# Shaping a nanobody interface on RecX

A tyrosine in a helical stretch, a few residues ahead of two adjacent glutamates, marked the chosen site on the bacterial regulatory protein RecX. Around it lay hydrophobic side chains, lysines and neighbouring loops. The binder was a 126-residue nanobody, numbered here sequentially along its chain, not by an antibody convention. All structures and binding outcomes were predicted by computation, not measured.

Target sequence: MKDKFKNPIPELVPDEVYIRLKEQNIIDEKAVRDYLIRKKFRELRSQKISAGDAIDYIREEYPYLQFDTIRKIVYQINKSNFS

Starting nanobody: QVQLVESGGGLVQAGDSLRLSCAASGRLLRVHSVGWFRQALGKEREFVAVITSGDGSTYYTDSVKGRFTISRDNAKNTVYLQMNSLKPEDTAVYYCARRGLFSTGPYYSEAGYGYWGQGTQVTVSS

Co-folded model of the target and the binder:
């Protein structure tokens, strides 16, 4: 049997709510990815893993993202003020 | 790059003990949940045991509880499976697997494990 569902943010929304939002195409998948990366980075840092090592560990799971890209995500260095 | 290498398998008699090792190069195992799975000839691979990241909680399939102990040596970057009171039913290829940092499924599901060793044979004769 396949996985019933994959809610990557169960601490934010219940599983059934996430599925409904995803079905309605309301979920920003890139934003969810970046949230998970930031959360994991904080967890690794709290375990005394260096910032560089933590980014490298995350890159293993996201091999298409460059080191500097993940560094910008975890320190929130983004162009967010466009208007 | 991550490589998991199992060792310690062999041929033993029922009642004997074996200790399997799962060593990793390149990455710290302690930040991952690490599990053991096994596959007997002609059967599907099944969950045996897991040691979780962080607090190191352990979980076992029912048929091995009380006989098998999973542990971790962070200095050697190695996870062990101590197998006591072995039975012929424990005969299988044993695989070490490392759970992904972002996996969300149950720890006994193979789907959450992104890196697998090549396996080590354990044969228990009566």

Each round edited the best design so far, called the reference, and was judged against it.

## The binder's loops around target Y57, E60 and E61

The first round combined L28G in CDR1 with G100K in CDR3. L28 had grazed the target's I49 and Y57, and G100 its E61. The model suggested that the pair left affinity about where it was, so the reference stood. G28 still brushed Y57 and K100 packed on E61, while small gains and losses elsewhere may have cancelled.

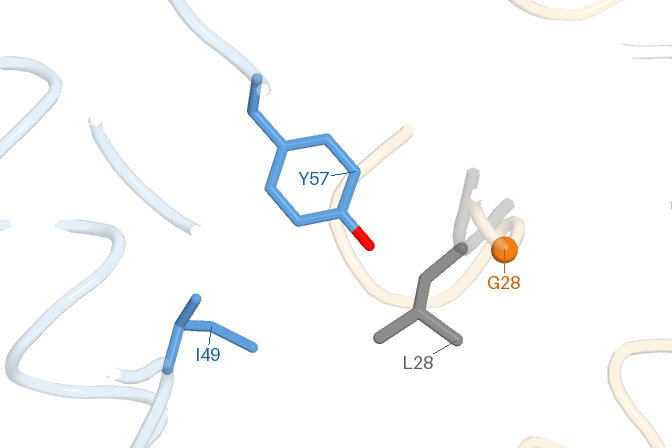
L28G beside target I49 and Y57, with the old side chain in gray, the new in orange and the target in blue. These views use one predicted model apiece and draw its polar contacts as dashes; the text counts only contacts that most of the models share.

S53A altered a CDR2 serine that had no steady contact with RecX. The predicted outlook for binding was neutral, and the edit was dropped. Alanine made no steady contact either, which probably explained the indifference.

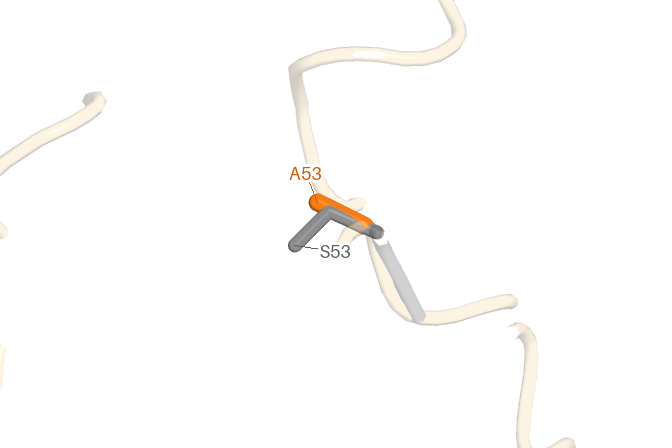
S53A, with no target residue near enough to be drawn.

Y115F removed the hydroxyl from a CDR3 tyrosine that packed on the target's E60. With this edit, predicted binding held steady, and tyrosine stayed. Phenylalanine packed on E60 too, suggesting that the ring sufficed for that contact.

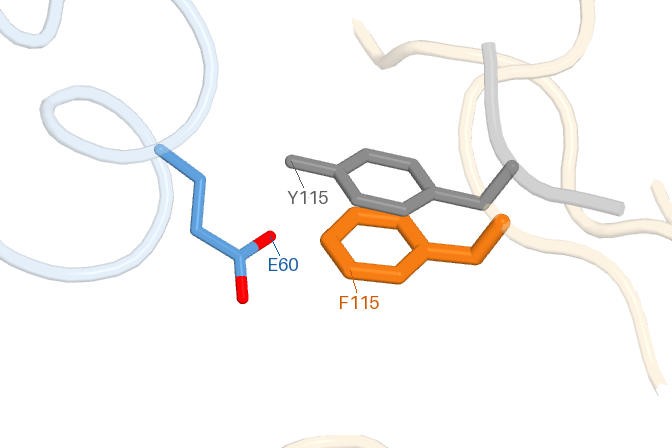
Y115F beside target E60.

H32K replaced a CDR1 histidine that lightly touched the target's E60 and E61. The predicted effect was weaker binding, and the edit was discarded. No reliable pose emerged, so contacts could not explain why a positive charge fared poorly near two acids.

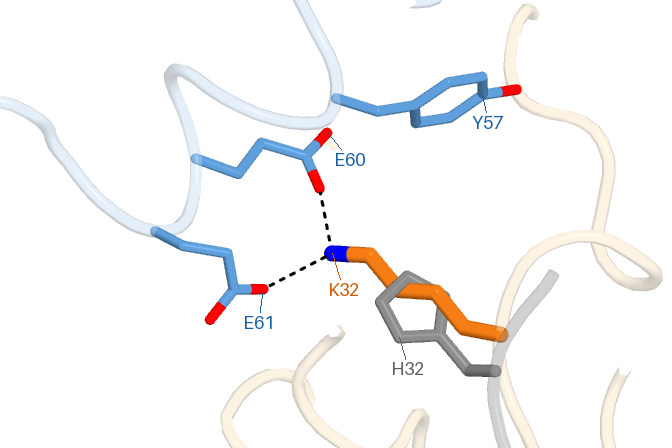
H32K with target Y57, E60 and E61.

## CDR3 between target E61 and the N-terminal loop

T104L changed a threonine that only skimmed the target's N7 and P8. In this variant the modelled hold on RecX was stronger, and it became the reference. L104 packed on the target's K6 and P8, and binder L28 gained a backbone hydrogen bond to Y57, although binder Y115 stopped packing on E60. The longer, nonpolar leucine probably suited the proline ring and the hydrocarbon stem of lysine.

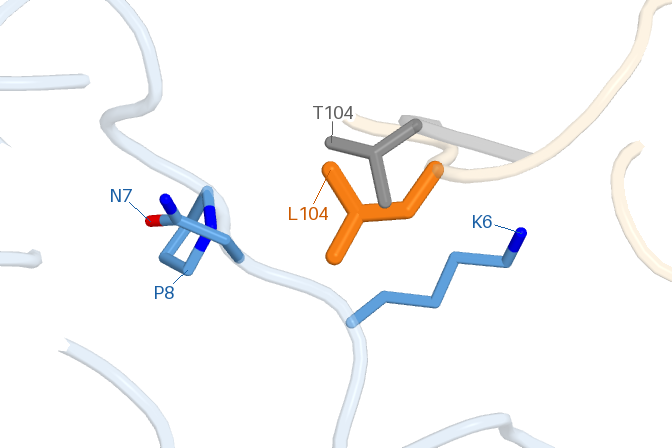
T104L with target K6, N7 and P8.

The next edit was G100Y, at the glycine that grazed the target's E61. Its computed effect was a tighter hold, and it was carried forward. Y100 packed on E61, binder H32 settled against Y57, and binder F102 gained a backbone hydrogen bond to E61, while binder V31 lost L44. Lysine here had also packed on E61, with no net gain alongside L28G, so the flat ring may have mattered more than contact alone.

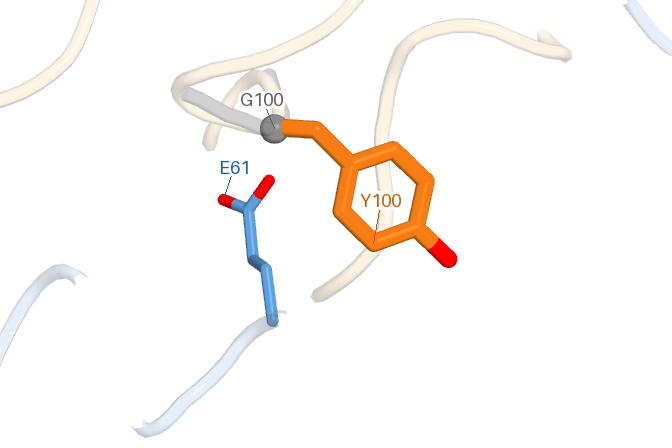
G100Y beside target E61.

P106R replaced a proline in light contact with the target's K6. The model suggested lower affinity, and proline was retained. Arginine brought a positive charge close to K6, and binder H32 lost its packing on Y57. Repulsion was a plausible cause, as was losing proline's restraint on the loop.

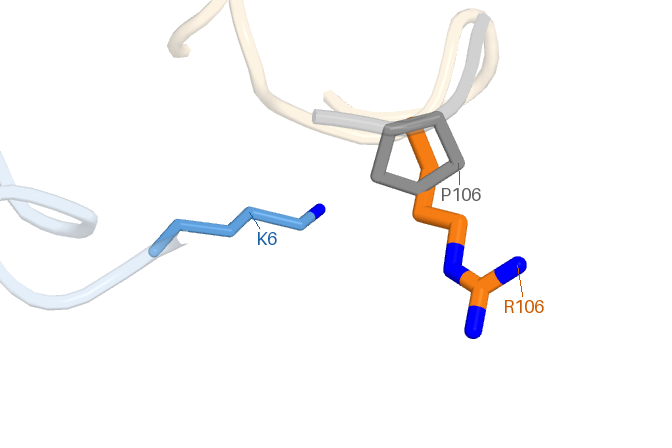
P106R beside target K6.

## The helical face and its margins

R27L replaced a CDR1 arginine that packed on the target's Y57 and E60 and formed a salt bridge with E60. The predicted outlook was strongly negative, and the reference stood. Leucine merely brushed Y57, apparently unable to supply either the reach or the charge of arginine.

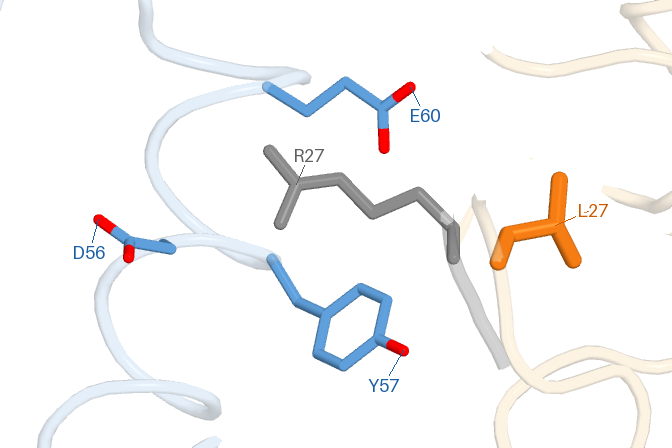
R27L with target D56, Y57 and E60.

F102Y and G105A were tried together. F102 sat among the target's L36, I37, K40, I58, E61 and Y62, whereas G105 grazed K6. With these edits, predicted binding weakened sharply, and neither was kept. Y102 retained the backbone hydrogen bond to E61 but lost I37 and I58, while A105 still only grazed K6. A hydroxyl poorly tolerated in a hydrophobic pocket was the likelier cause, though the pairing left this unproven.

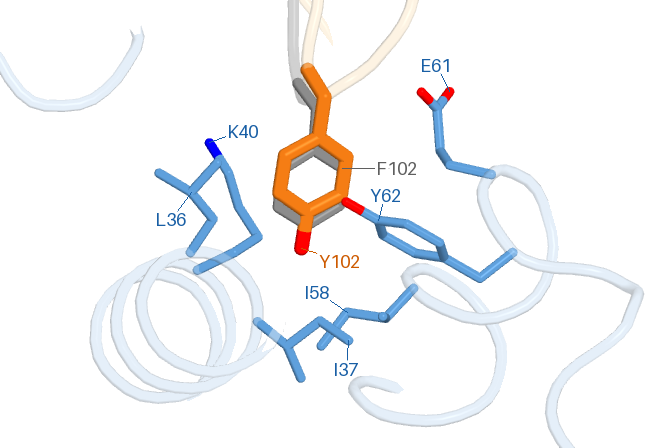
F102Y among target L36, I37, K40, I58, E61 and Y62.

H32K was then tested on the current reference, where the histidine packed on the target's Y57. The computed effect was much weaker binding, so histidine remained. K32 formed salt bridges with E60 and E61 but gave up Y57. The charge pairs seemingly could not make up for a ring at this position, perhaps because stripping water from charged groups is costly.

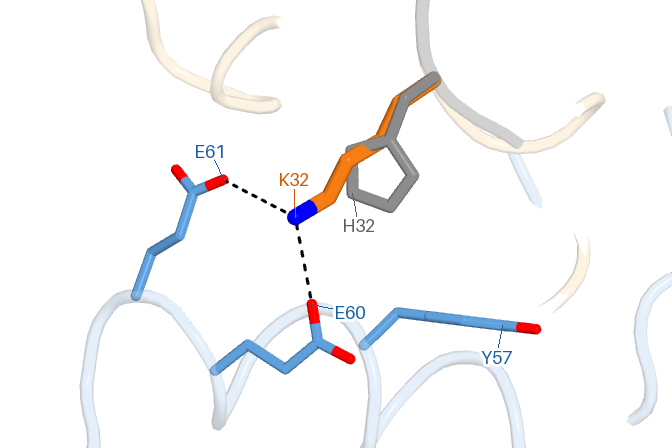
H32K with target Y57, E60 and E61.

The following round paired L28Y with G105E. The backbone of L28 hydrogen-bonded to the target's Y57, and G105 lay lightly against K6. In this variant the predicted hold was essentially unchanged, and it was not adopted. Y28 kept the hydrogen bond and packed on I49 and Y57, E105 formed a salt bridge with K6, and binder V31 regained L44. Binder H32 lost Y57, however, which may have offset these additions.

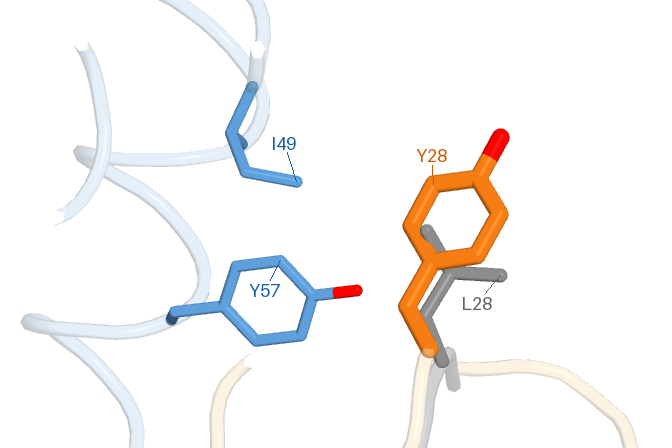
L28Y beside target I49 and Y57.

R27Y returned to the arginine that lay against the target's Y57 and paired with E60. The computed hold was looser, and arginine stayed. Tyrosine packed on Y57 but lost E60, and binder H32 also lost its packing on Y57. Both uncharged replacements thus pointed to the importance of the salt bridge.

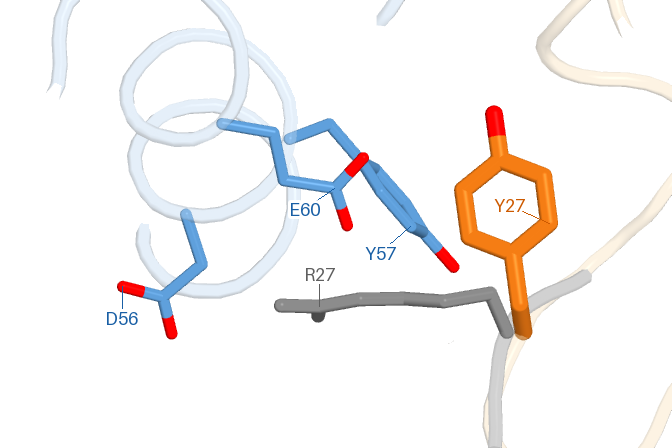
R27Y with target D56, Y57 and E60.

H32Y and G105D next changed the histidine on the target's Y57 and the glycine near its K6. The model suggested higher affinity, and the pair entered the reference. Y32 kept the packing on Y57 and added a hydrogen bond to E60, while D105 formed a salt bridge with K6. On the binder, V31 regained L44 and Y115 packed on and hydrogen-bonded to E60, although R27 stopped packing there. Neither edit could be credited alone, particularly as E105 had bridged to K6 without a net gain.

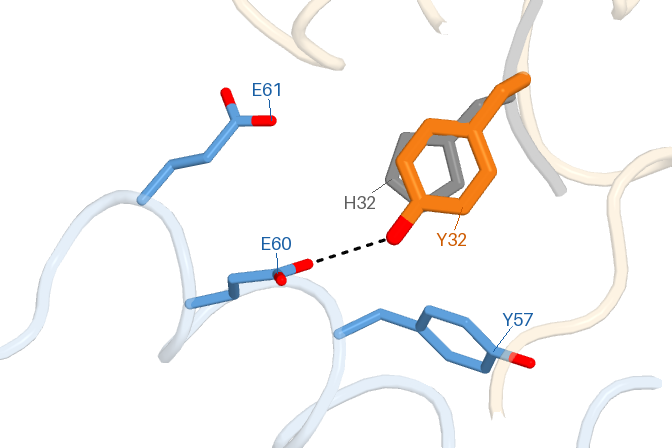
H32Y with target Y57, E60 and E61.

## Around target K40 and the glutamate pair

S53D was combined with Y115F. S53 still lacked a steady partner, whereas Y115 now both packed on and hydrogen-bonded to the target's E60. The predicted outlook was neutral, and the reference was unchanged. D53 just reached the target's K40, and F115 only brushed E60. The hydrogen bond from Y115 therefore seemed dispensable, unless the aspartate compensated for it.

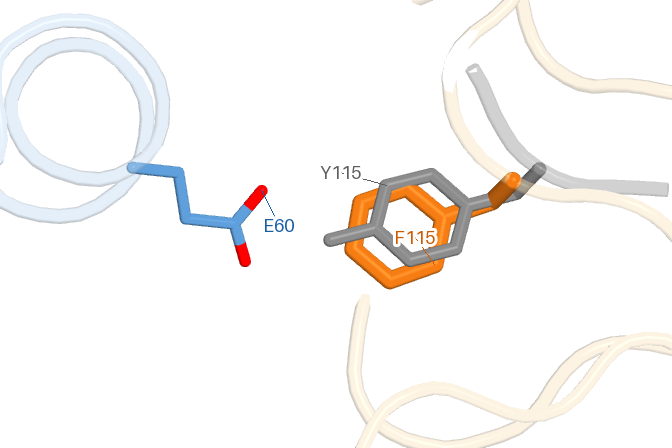
Y115F beside target E60.

L101Q replaced a leucine that packed on the target's K40, Y57 and E61 and made backbone hydrogen bonds to K40 and E61. With this edit, modelled binding weakened, and leucine was kept. Glutamine hydrogen-bonded to E60 and the backbone of Y57 and held on to E61, but lost K40 and the packing on Y57. Among other shifts, binder F102 lost I37 and binder Y115 lost E60. The new polar contacts apparently did not replace the nonpolar fit.

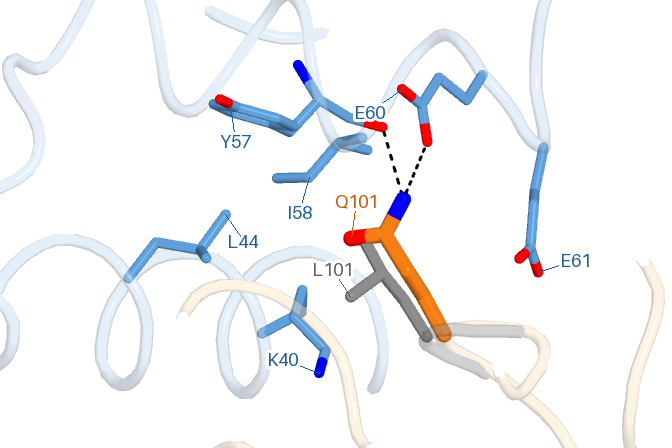
L101Q with target K40, L44, Y57, I58, E60 and E61.

Y100F removed the hydroxyl from the ring lying on the target's E61. Binding was predicted to be neither stronger nor weaker, and tyrosine remained. F100 packed on E61 as well, supporting the inference that the ring provided the benefit here.

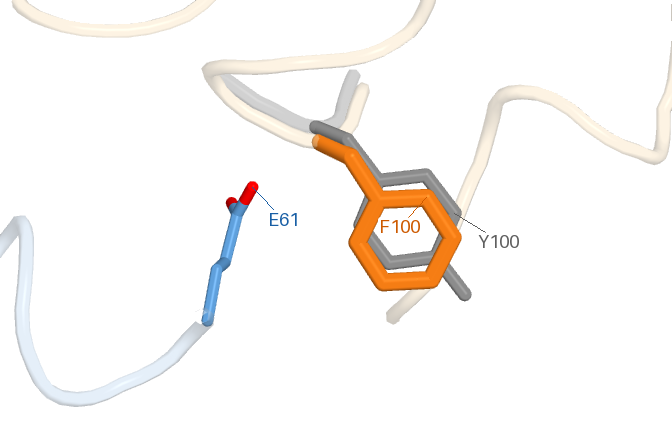
Y100F beside target E61.

R98I and F102V were introduced together. R98 formed a salt bridge with the target's E60, and F102 occupied the pocket lined by L36, I37, I58 and Y62. In this variant the predicted hold was far weaker, and both edits were discarded. No dependable pose was obtained. Losing the charge, underfilling the pocket or both could have been responsible.

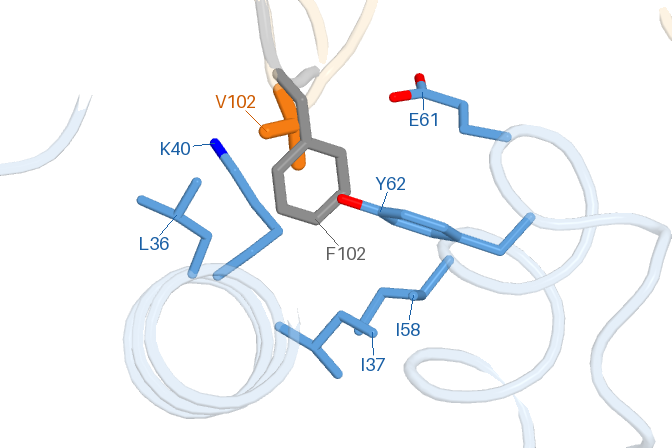
F102V among target L36, I37, K40, I58, E61 and Y62.

## The resulting interface

The best design was the reference established by H32Y and G105D, which also carried T104L and G100Y. Its predicted binding was far better than that of the starting nanobody, and its interface was modelled with confidence.

Final nanobody: QVQLVESGGGLVQAGDSLRLSCAASGRLLRVYSVGWFRQALGKEREFVAVITSGDGSTYYTDSVKGRFTISRDNAKNTVYLQMNSLKPEDTAVYYCARRYLFSLDPYYSEAGYGYWGQGTQVTVSS

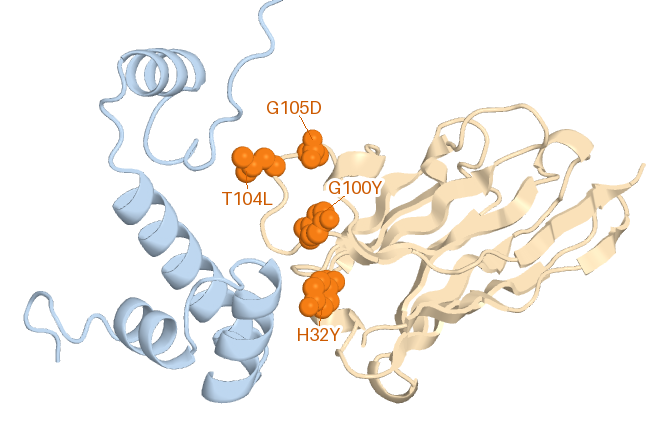
The final complex, with RecX in pale blue, the nanobody in pale orange and the side chains that differ from the start as orange spheres.

The predictions favored a nonpolar core, with binder F102 in the pocket formed by the target's L36, I37, I58 and Y62, and binder L101 against K40 and Y57. Target E60 was best served by the binder's arginines at 27 and 98, with direct evidence for R27 only. Rings suited binder position 32, against Y57, and position 100, against E61. The target's K6 and P8 favored leucine at binder position 104, and K6 accepted an acid at 105. Binder positions 28, 53 and 115 appeared tolerant.

The predictions argued against an uncharged residue at binder position 27, lysine at 32, glutamine at 101 and arginine at 106 near the target's K6. Less certainly, they disfavored adding a hydroxyl to F102 or shrinking it. Extra salt bridges and hydrogen bonds did not improve predicted binding when they came at the cost of packing on the target's Y57.